# Design review: an antibody Fv against an MqsA family antitoxin

The binder covers a surface of a type II toxin-antitoxin system MqsA family antitoxin that runs from a cysteine-bearing loop, across strands carrying several hydrophobic side chains, to a helix.

Target sequence: MAHNYGDCSFCGGEVKEQRVELEYRYKGQLYLFENVPVGVCQQCGEKFLTAEVAKIIEHMVKTKQKWDKTITVPVAVFHKSAIV

Starting Fv: VH: QVQLVESGGGVVRPGRSLRLSCAASGFTFSSYVMNWVRQAPGKGLEWVAYITRGGRKAYYRDSVKGRFTISRDDSKNTLYLQMNSLRTEDTAVYYCARQDHLKIGGFAVLTGLDVWGLGTTVTVSS VL: DIVMTQSPLSLSVTPGEPASISCRSSQSLDYFGGKAFLDWYLQKPGHSPQLLIYLSFIRASGVPDRFSGSGSGTEYTLKISRVEAEDVGVYYCMQNLQRPYTFGQGTKLEIK

The predicted pose of the binder on its target:
Amino acid sequence: MAHNYGDCSFCGGEVKEQRVELEYRYKGQLYLFENVPVGVCQQCGEKFLTAEVAKIIEHMVKTKQKWDKTITVPVAVFHKSAIV
Amino acid sequence: QVQLVESGGGVVRPGRSLRLSCAASGFTFSSYVMNWVRQAPGKGLEWVAYITRGGRKAYYRDSVKGRFTISRDDSKNTLYLQMNSLRTEDTAVYYCARQDHLKIGGFAVLTGLDVWGLGTTVTVSS
Amino acid sequence: DIVMTQSPLSLSVTPGEPASISCRSSQSLDYFGGKAFLDWYLQKPGHSPQLLIYLSFIRASGVPDRFSGSGSGTEYTLKISRVEAEDVGVYYCMQNLQRPYTFGQGTKLEIK
Repeated sequence: MAHNYGDCSFCGGEVKEQRVELEYRYKGQLYLFENVPVGVCQQCGEKFLTAEVAKIIEHMVKTKQKWDKTITVPVAVFHKSAIV
Repeated sequence: QVQLVESGGGVVRPGRSLRLSCAASGFTFSSYVMNWVRQAPGKGLEWVAYITRGGRKAYYRDSVKGRFTISRDDSKNTLYLQMNSLRTEDTAVYYCARQDHLKIGGFAVLTGLDVWGLGTTVTVSS
Repeated sequence: DIVMTQSPLSLSVTPGEPASISCRSSQSLDYFGGKAFLDWYLQKPGHSPQLLIYLSFIRASGVPDRFSGSGSGTEYTLKISRVEAEDVGVYYCMQNLQRPYTFGQGTKLEIK
């Protein structure tokens, strides 16, 4: 899917598409999206997500039943007695 | 305190020019996109123009393109509007307004016009 | 250009009663996380406009919680749960999804 980002709304610089990894939290769950098209301003470095792509991500989280893969992340819990 | 103060309004005949200024204080002016918004007597609000941080790009409503120039001088914390070839329909109170911004999920978003000046009145009449 | 249409254009309210103002856009203003590119402004008599709500429902700093925004897509609502005398003025919605930014026509709120 190709996206036209136009000029950076913040600084007026050129915006180019980049493919990034995006973390998204929904109802206490963490989701990871790979190869997400985003705009990156070449002048100021700001990143932009189009409404179209944002809508697709939210739709997937709400309706998708089978995911391409899963990952395991370590979790550490701070306990009261562990603080010096 | 955050403050915007416009000046330079006046009464002029059609075809003449005026230059409006907007002095900013109490915030980092160079970090914000800045806007002009106008209001004709007894009418609603009408967006006129905005200028990007650093002044690289400017955008205008169609009815003022080619006649108005928005600019900024970040060293003086001042926004400008040069108005040439003025018409009677340009008669209005002109406000400068700061546009806020934030990030949603790490992505940049321009948001509301969160600080407004007191306005300066431009009257174009024969 | 995105056309913004407000209703009603004027509203007369008894103090302490609720008020509701609608804004319709000619195209969707939706973005991410339930947010939309829709602001609400109040212009009190003789004053500059002031921001009340941005991103369709987020209150600006210092705005009382009796003001709330809601809506999505092309339809948005500003609600005042209990109108006070200081709420008199003209209310405007504005979209900043795309340039040119456009305002609704305004809704004049008066006290009975």

Binder residues carry H: or L: for the heavy or light chain and are numbered sequentially along each chain, while target residues have no prefix. Initially, CDR-H2 meets the loop around F10, CDR-H3 lies along E46 to L49, and CDR-L1 reaches Y24 and the helix at A54 and E58.

Every structure and every effect on binding here is a computational prediction, with nothing measured. Each mutant is made from, and compared with, the working design, the best one so far.

## 1. Arginines in CDR-H2 and CDR-L3

Following H:R56→A and L:R99→L, predicted binding is essentially unaltered. H:R56 rests against C11 and G12, whereas alanine only grazes C11, and H:T52 loses its hydrogen bond to the C11 backbone. The faint contact of L:R99 with S9 also disappears. Neither arginine seems essential, and the starting Fv remains the working design.

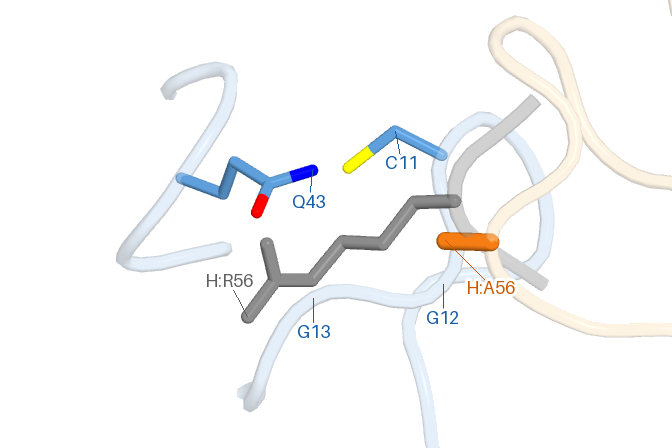
H:R56→A near C11, G12 and Q43, with the old side chain gray, the new one orange and target residues blue. In every panel, a dashed line is a polar contact in that particular model; the text follows the consensus of the predictions, so the two can differ.

## 2. A glycine in CDR-H3

H:G105→Y is a probable improvement in predicted binding. Glycine makes no stable contact, while tyrosine lies against Y24 and hydrogen-bonds to the R25 backbone. The gain plausibly comes from extending the reach of CDR-H3 along this strand. This mutant becomes the working design.

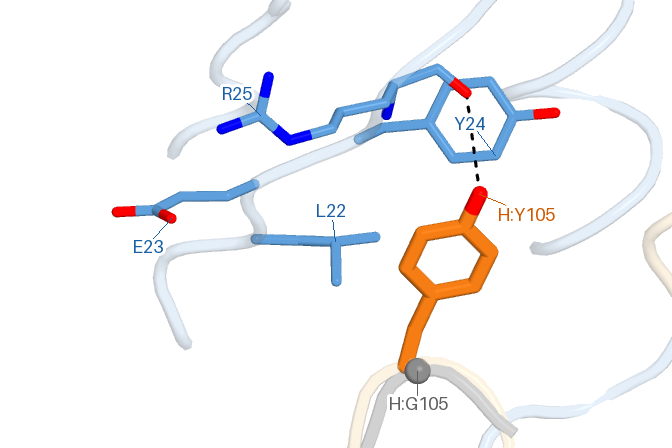
H:G105→Y beside target residues L22 to R25.

## 3. CDR-H2 and CDR-L1 together

With H:R53→K, H:Y59→N and L:F32→M in place, the target is predicted to be engaged far worse than by the working design. Lysine preserves the contacts with F10 but loses the E46 salt bridge. The shorter asparagine gives up the hydrogen bond to D7, and methionine keeps Y24, L49 and A54 but loses E58. Any of these losses could contribute, and all three mutations are dropped.

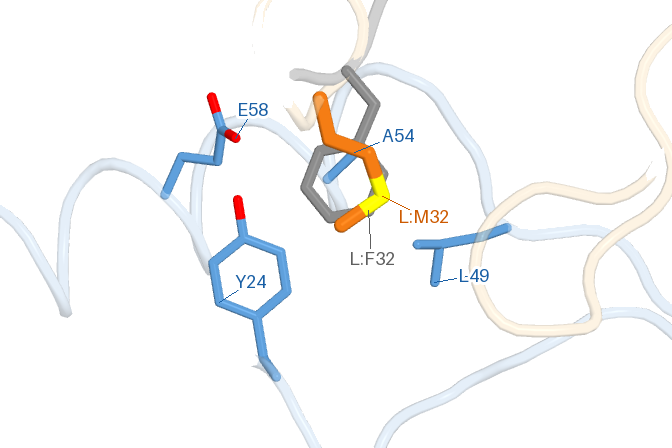
L:F32→M among Y24, L49, A54 and E58.

## 4. CDR-H3 opposite E46

The binder bearing H:L102→T and H:K103→Y is predicted to outperform the working design. Neither residue at H:102 holds a target contact. At H:103, tyrosine replaces a salt bridge to E46 with a hydrogen bond and packing, while H:R53 also loses its bridge to E46. This glutamate may be better served by a polar ring than by charge pairing, although an indirect effect of threonine is possible. Both mutations are carried forward.

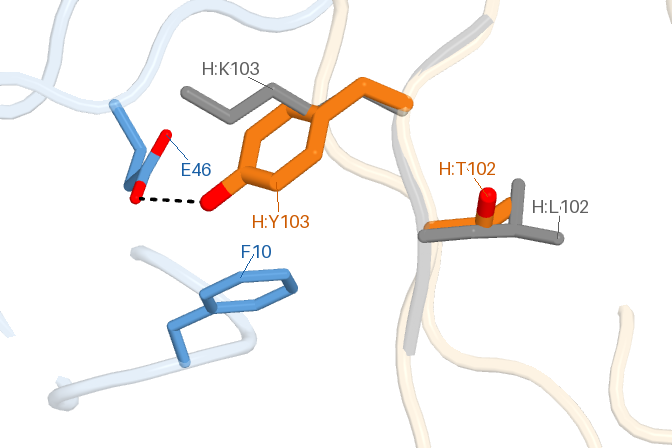
H:K103→Y and H:L102→T with F10 and E46.

## 5. Serines in CDR-H2 and CDR-H3

Following H:A58→S and H:D100→S, computed binding is about the same. Neither position has a lasting target contact before or after, which fits the result. The working design is unchanged.

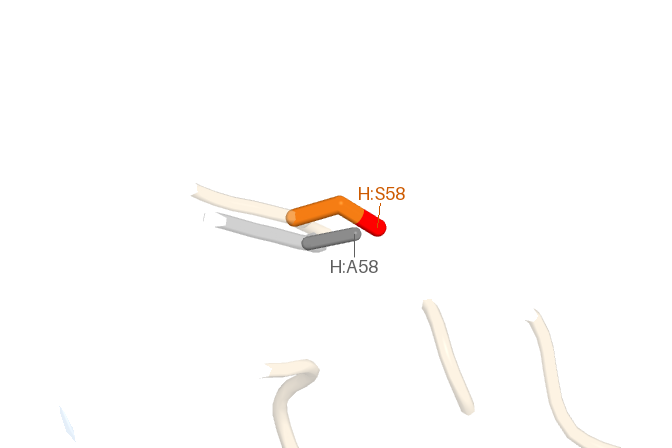
H:A58→S, with no target residue close enough to be drawn.

## 6. CDR-L1 at the helix

L:F32→V with L:G33→Q is a probable impairment of modelled binding. Valine still touches A54 and E58 but loses Y24, L49 and I57, suggesting it is too short to span strand and helix. Glutamine preserves the backbone hydrogen bond to E58, and H:R53 regains its E46 salt bridge. Lost packing is the likelier cause, and neither mutation is kept.

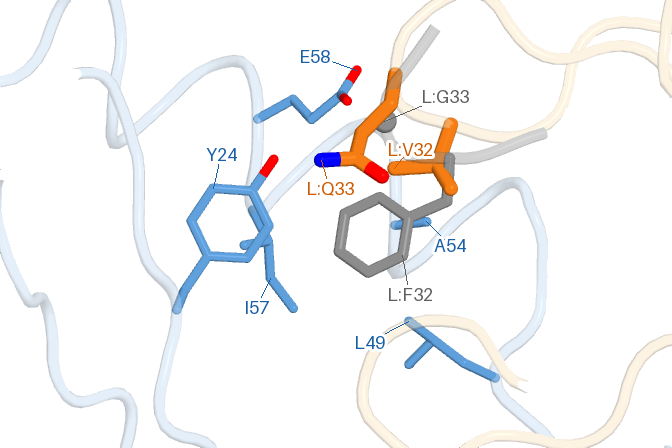
L:F32→V and L:G33→Q with Y24, L49, A54, I57 and E58.

## 7. The histidine beside F10

With H:H101→Y in place, the target is expected to be engaged about as well as before. Both rings lean on F10, and the larger one finds no new partner. The working design keeps histidine.

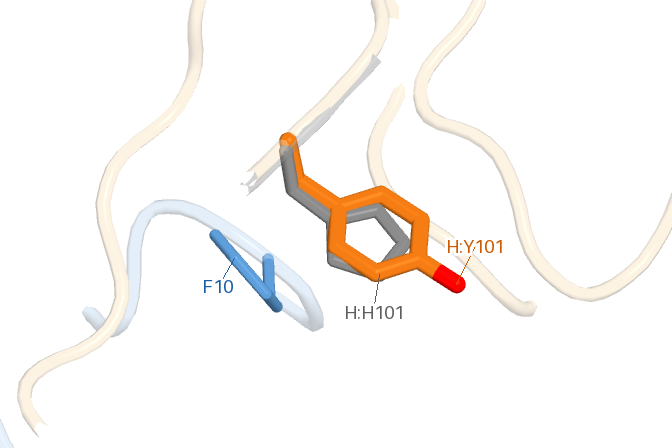
H:H101→Y beside F10.

## 8. Charges in CDR-H3 and CDR-L1

The binder bearing H:D100→S, H:Y105→R and L:G33→D outperforms the working design in the prediction. Arginine reproduces tyrosine's contact with Y24 and its hydrogen bond to the R25 backbone, as a long side chain with a flat, polar tip can. H:S100 has no steady partner. L:D33 keeps the backbone bond to E58 but brings a negative charge near it, which is normally unfavorable. The contacts do not explain the gain, and all three mutations enter the working design.

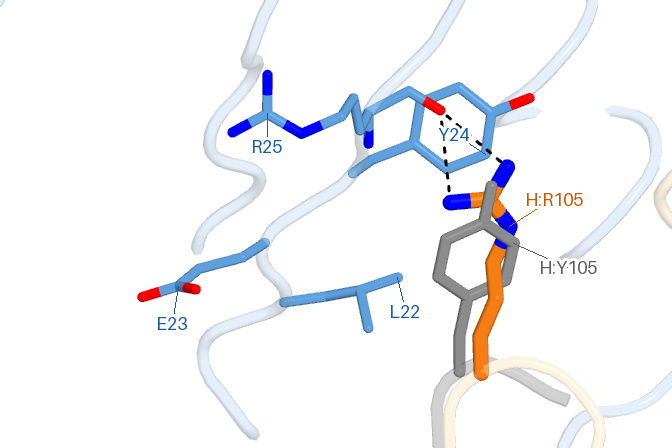
H:Y105→R beside target residues L22 to R25.

## 9. Smaller side chains in CDR-H2 and CDR-H3

Following H:R56→S and H:Y103→G, predicted binding is greatly reduced. In the working design, H:R56 touches C11 and G12 and hydrogen-bonds to Q43. Serine instead bonds to the C11 backbone, which H:T52 releases. Glycine removes both the packing and the hydrogen bond at E46. Since mutant 1 tolerates losing H:R56, the missing tyrosine is the stronger suspect. Both mutations are discarded.

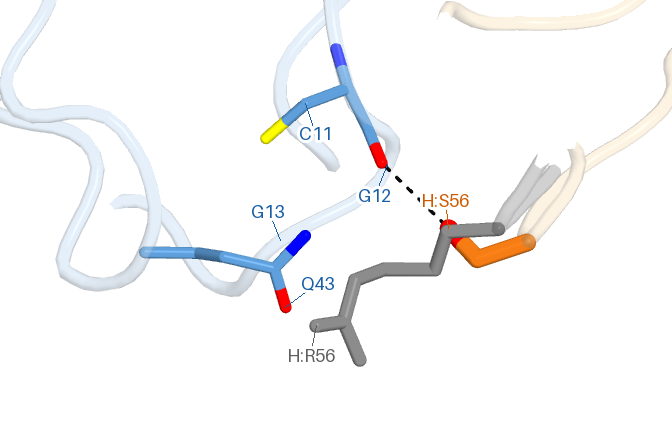
H:R56→S near C11, G12 and Q43.

## 10. The phenylalanine of CDR-H3

H:F107→I is a probable large impairment of computed binding. Isoleucine retains K47, F48 and L49 but no longer reaches L22 or V38, and the H:Y59 bond to D7 is lost as well. Hydrophobicity alone appears insufficient here without the ring's length and shape. Phenylalanine stays.

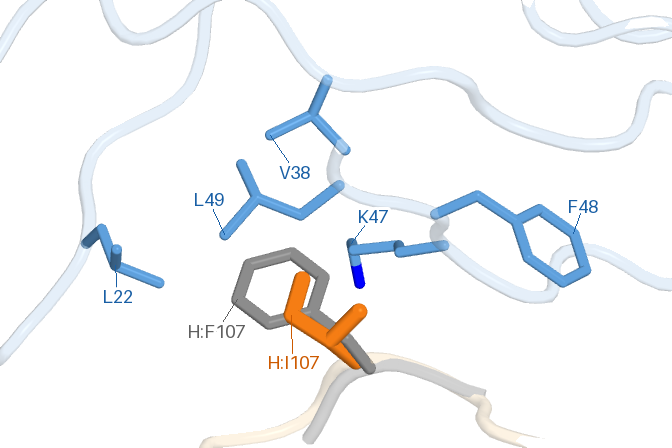
H:F107→I among L22, V38, K47, F48 and L49.

## 11. CDR-H2 opposite Q43

With H:R56→G in place, modelled engagement is about equal to that of the working design. Contacts with G12 and Q43 vanish, including the hydrogen bond, and only a glancing touch on C11 remains. This single mutation suggests that the arginine contributes little overall despite its contacts. The working design stays as it is.

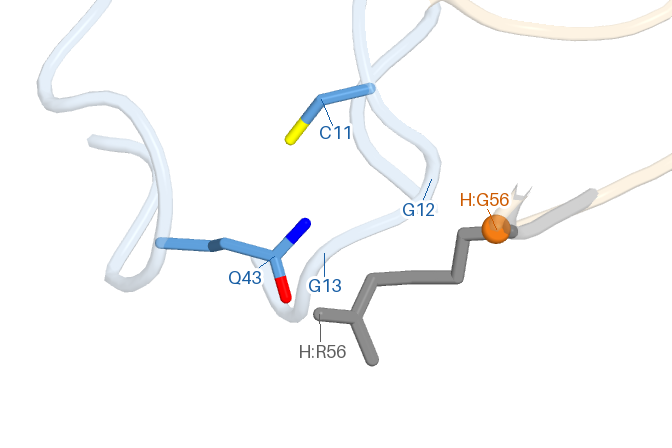
H:R56→G near C11, G12 and Q43.

## 12. The threonine of CDR-H2

The binder bearing H:T52→W is predicted to underperform the working design by a wide margin. Threonine fits against F10, C11 and G12 and hydrogen-bonds to the C11 backbone. Tryptophan bonds to the C8 and S9 backbones instead, while H:R56 loses its packing and H:K57 gains a bond to G12. The bulky ring may disturb how CDR-H2 seats on the loop, outweighing the new contacts. Threonine is retained.

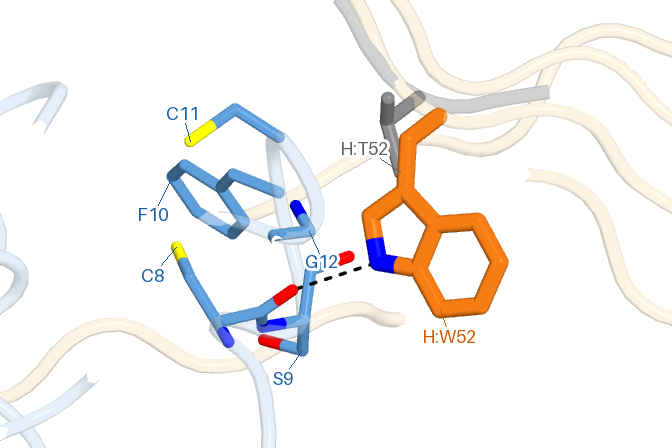
H:T52→W against target residues C8 to G12.

## 13. CDR-H3, CDR-L1 and CDR-L2

Following H:H101→K, L:F32→I and L:F57→S, expected binding is reduced. Lysine stays against F10 and adds a salt bridge to E46, isoleucine loses L49, and L:57 has no stable contact in either form. The loss at L49 may outweigh the new charge pair, but the effects cannot be separated. None of the mutations is adopted.

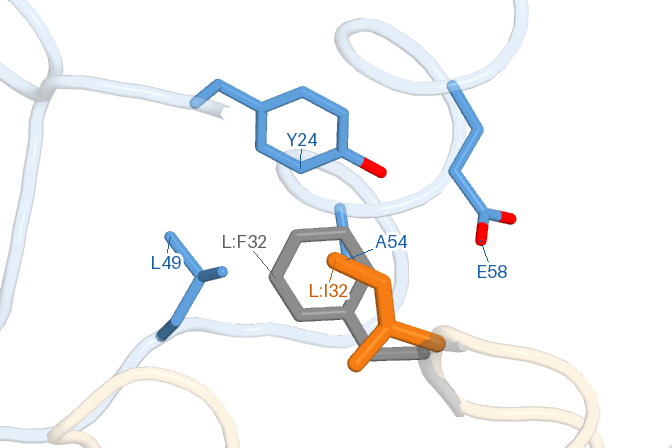
L:F32→I among Y24, L49, A54 and E58.

## 14. Around the F10 loop

H:R56→N, H:H101→I and H:V109→G together are a probable impairment of predicted binding. Asparagine loses Q43 and takes over the C11 backbone bond from H:T52. Isoleucine still meets F10, which H:109 only brushes before and after. The contacts offer no clear cause, though glycine could make CDR-H3 more flexible. The working design stands.

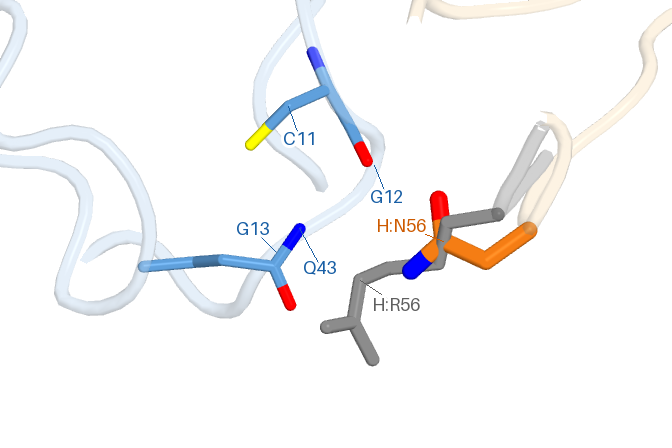
H:R56→N near C11, G12 and Q43.

## 15. Opposite D7 and E58

With H:K57→T and L:D33→L in place, the target is predicted to be engaged less well. Threonine gives up the salt bridge to D7, and the H:Y59 bond to D7 goes too. Leucine keeps the backbone bond to E58 and touches Y24, but H:R105 loses its own contact there. Releasing D7 or competing for Y24 could explain the decline, despite restored links from H:Y50 to S9 and H:R53 to E46. Neither mutation is kept.

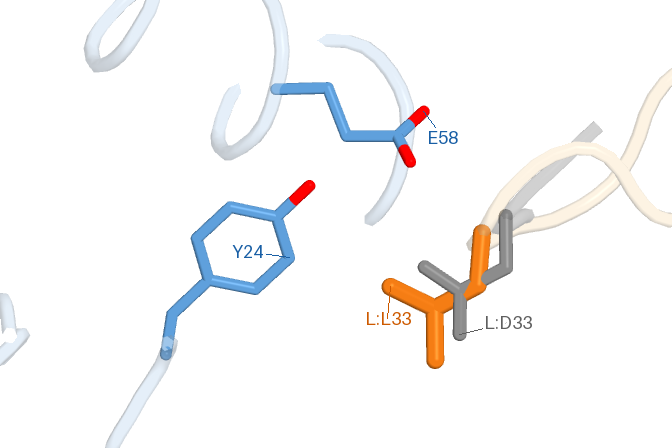
L:D33→L with Y24 and E58.

## 16. The alanine of CDR-H3

The binder bearing H:A108→W falls far below the working design in computed binding. Both residues touch F10, E46 and F48 and pair backbone to backbone with K47. However, H:L110 comes away from F10 and CDR-L1 picks up helix contacts, suggesting that the binder shifts to accommodate the large ring. Alanine stays.

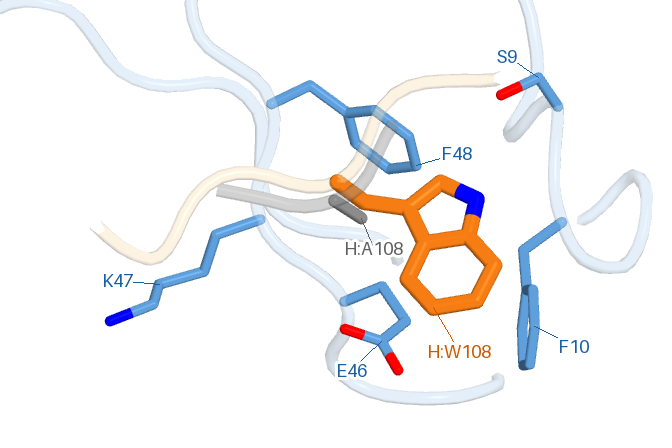
H:A108→W among S9, F10, E46, K47 and F48.

## 17. Starting residues in CDR-H3 and CDR-L1

Following the reversions H:Y103→K, H:R105→G and L:D33→G, predicted binding is sharply reduced. Lysine trades tyrosine's packing and hydrogen bond for a salt bridge to E46, and H:G105 abandons Y24 and R25. L:G33 keeps the backbone bond to E58 without the like charge. The result agrees with mutants 2 and 4, though it isolates no position, and the reversions are dropped.

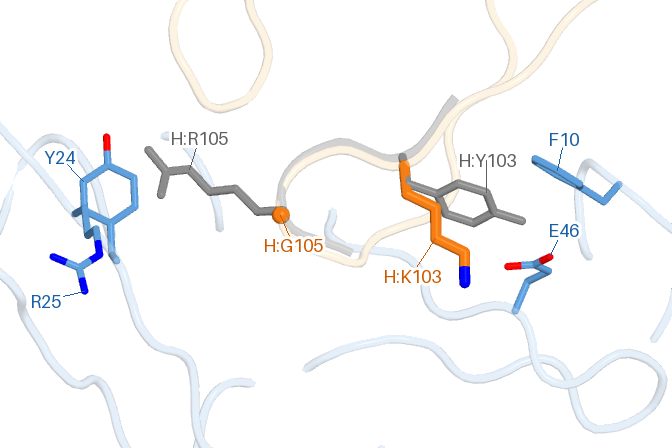
H:Y103→K and H:R105→G with F10, Y24, R25 and E46.

## 18. The partners of Y24

H:R105→D with L:F32→L is a probable impairment of modelled binding. Aspartate still touches Y24 but loses the R25 backbone bond, perhaps because its side chain is short and lacks a hydrogen-bond donor. Leucine keeps Y24, L49 and A54 but loses E58. Either change could be responsible, and neither is carried forward.

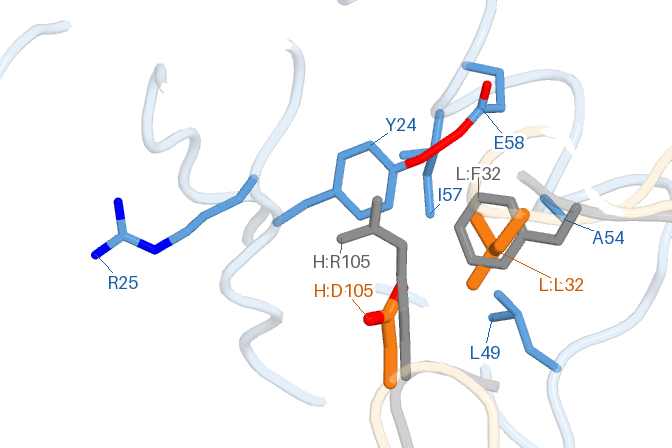
L:F32→L and H:R105→D with Y24, R25, L49, A54 and E58.

## The resulting design

The best design overall is mutant 8, which differs from the start by H:D100→S, H:L102→T, H:K103→Y, H:G105→R and L:G33→D. It is predicted to bind far better than the starting Fv, and its interface is modelled with confidence.

Final Fv: VH: QVQLVESGGGVVRPGRSLRLSCAASGFTFSSYVMNWVRQAPGKGLEWVAYITRGGRKAYYRDSVKGRFTISRDDSKNTLYLQMNSLRTEDTAVYYCARQSHTYIRGFAVLTGLDVWGLGTTVTVSS VL: DIVMTQSPLSLSVTPGEPASISCRSSQSLDYFDGKAFLDWYLQKPGHSPQLLIYLSFIRASGVPDRFSGSGSGTEYTLKISRVEAEDVGVYYCMQNLQRPYTFGQGTKLEIK

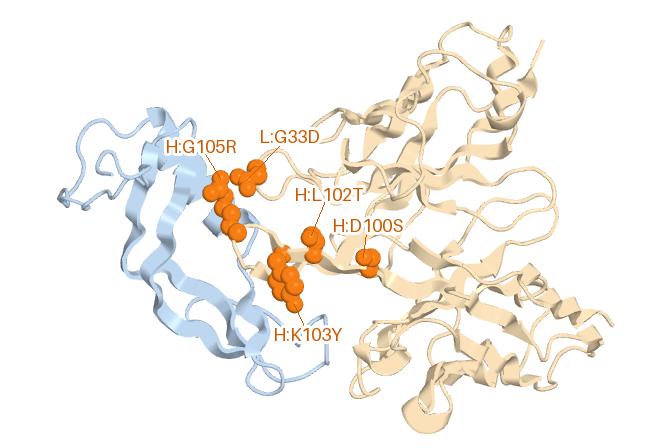
The whole final complex, with the target pale blue, the binder pale orange and side chains that differ from the start as orange spheres.

## What this target wants from a binder

At the center of the site, the predictions favor phenylalanine at H:107, reaching L22 and V38, and a small residue at H:108, where the backbone pairs with K47. They also favor compact threonine at H:52 against the F10 loop. Single mutations support each of these choices.

At H:105, they favor a long side chain, tyrosine or arginine, that covers Y24 and bonds to the R25 backbone. Combined mutations point, less certainly, to tyrosine at H:103 against E46, to keeping H:K57 and H:Y59 on D7, and to phenylalanine at L:32 between strand and helix. Every mutant with a nonaromatic residue at L:32 fares worse, although each carries other changes. There is more freedom at H:56, which tolerates glycine, and at H:101, which accepts histidine or tyrosine.

The predictions argue against tryptophan at H:52 or H:108, against exchanging the interface phenylalanines for aliphatic side chains, and against shortening H:103 or H:105. An added salt bridge or extra packing is no assurance of better predicted binding when existing contacts are lost along the way.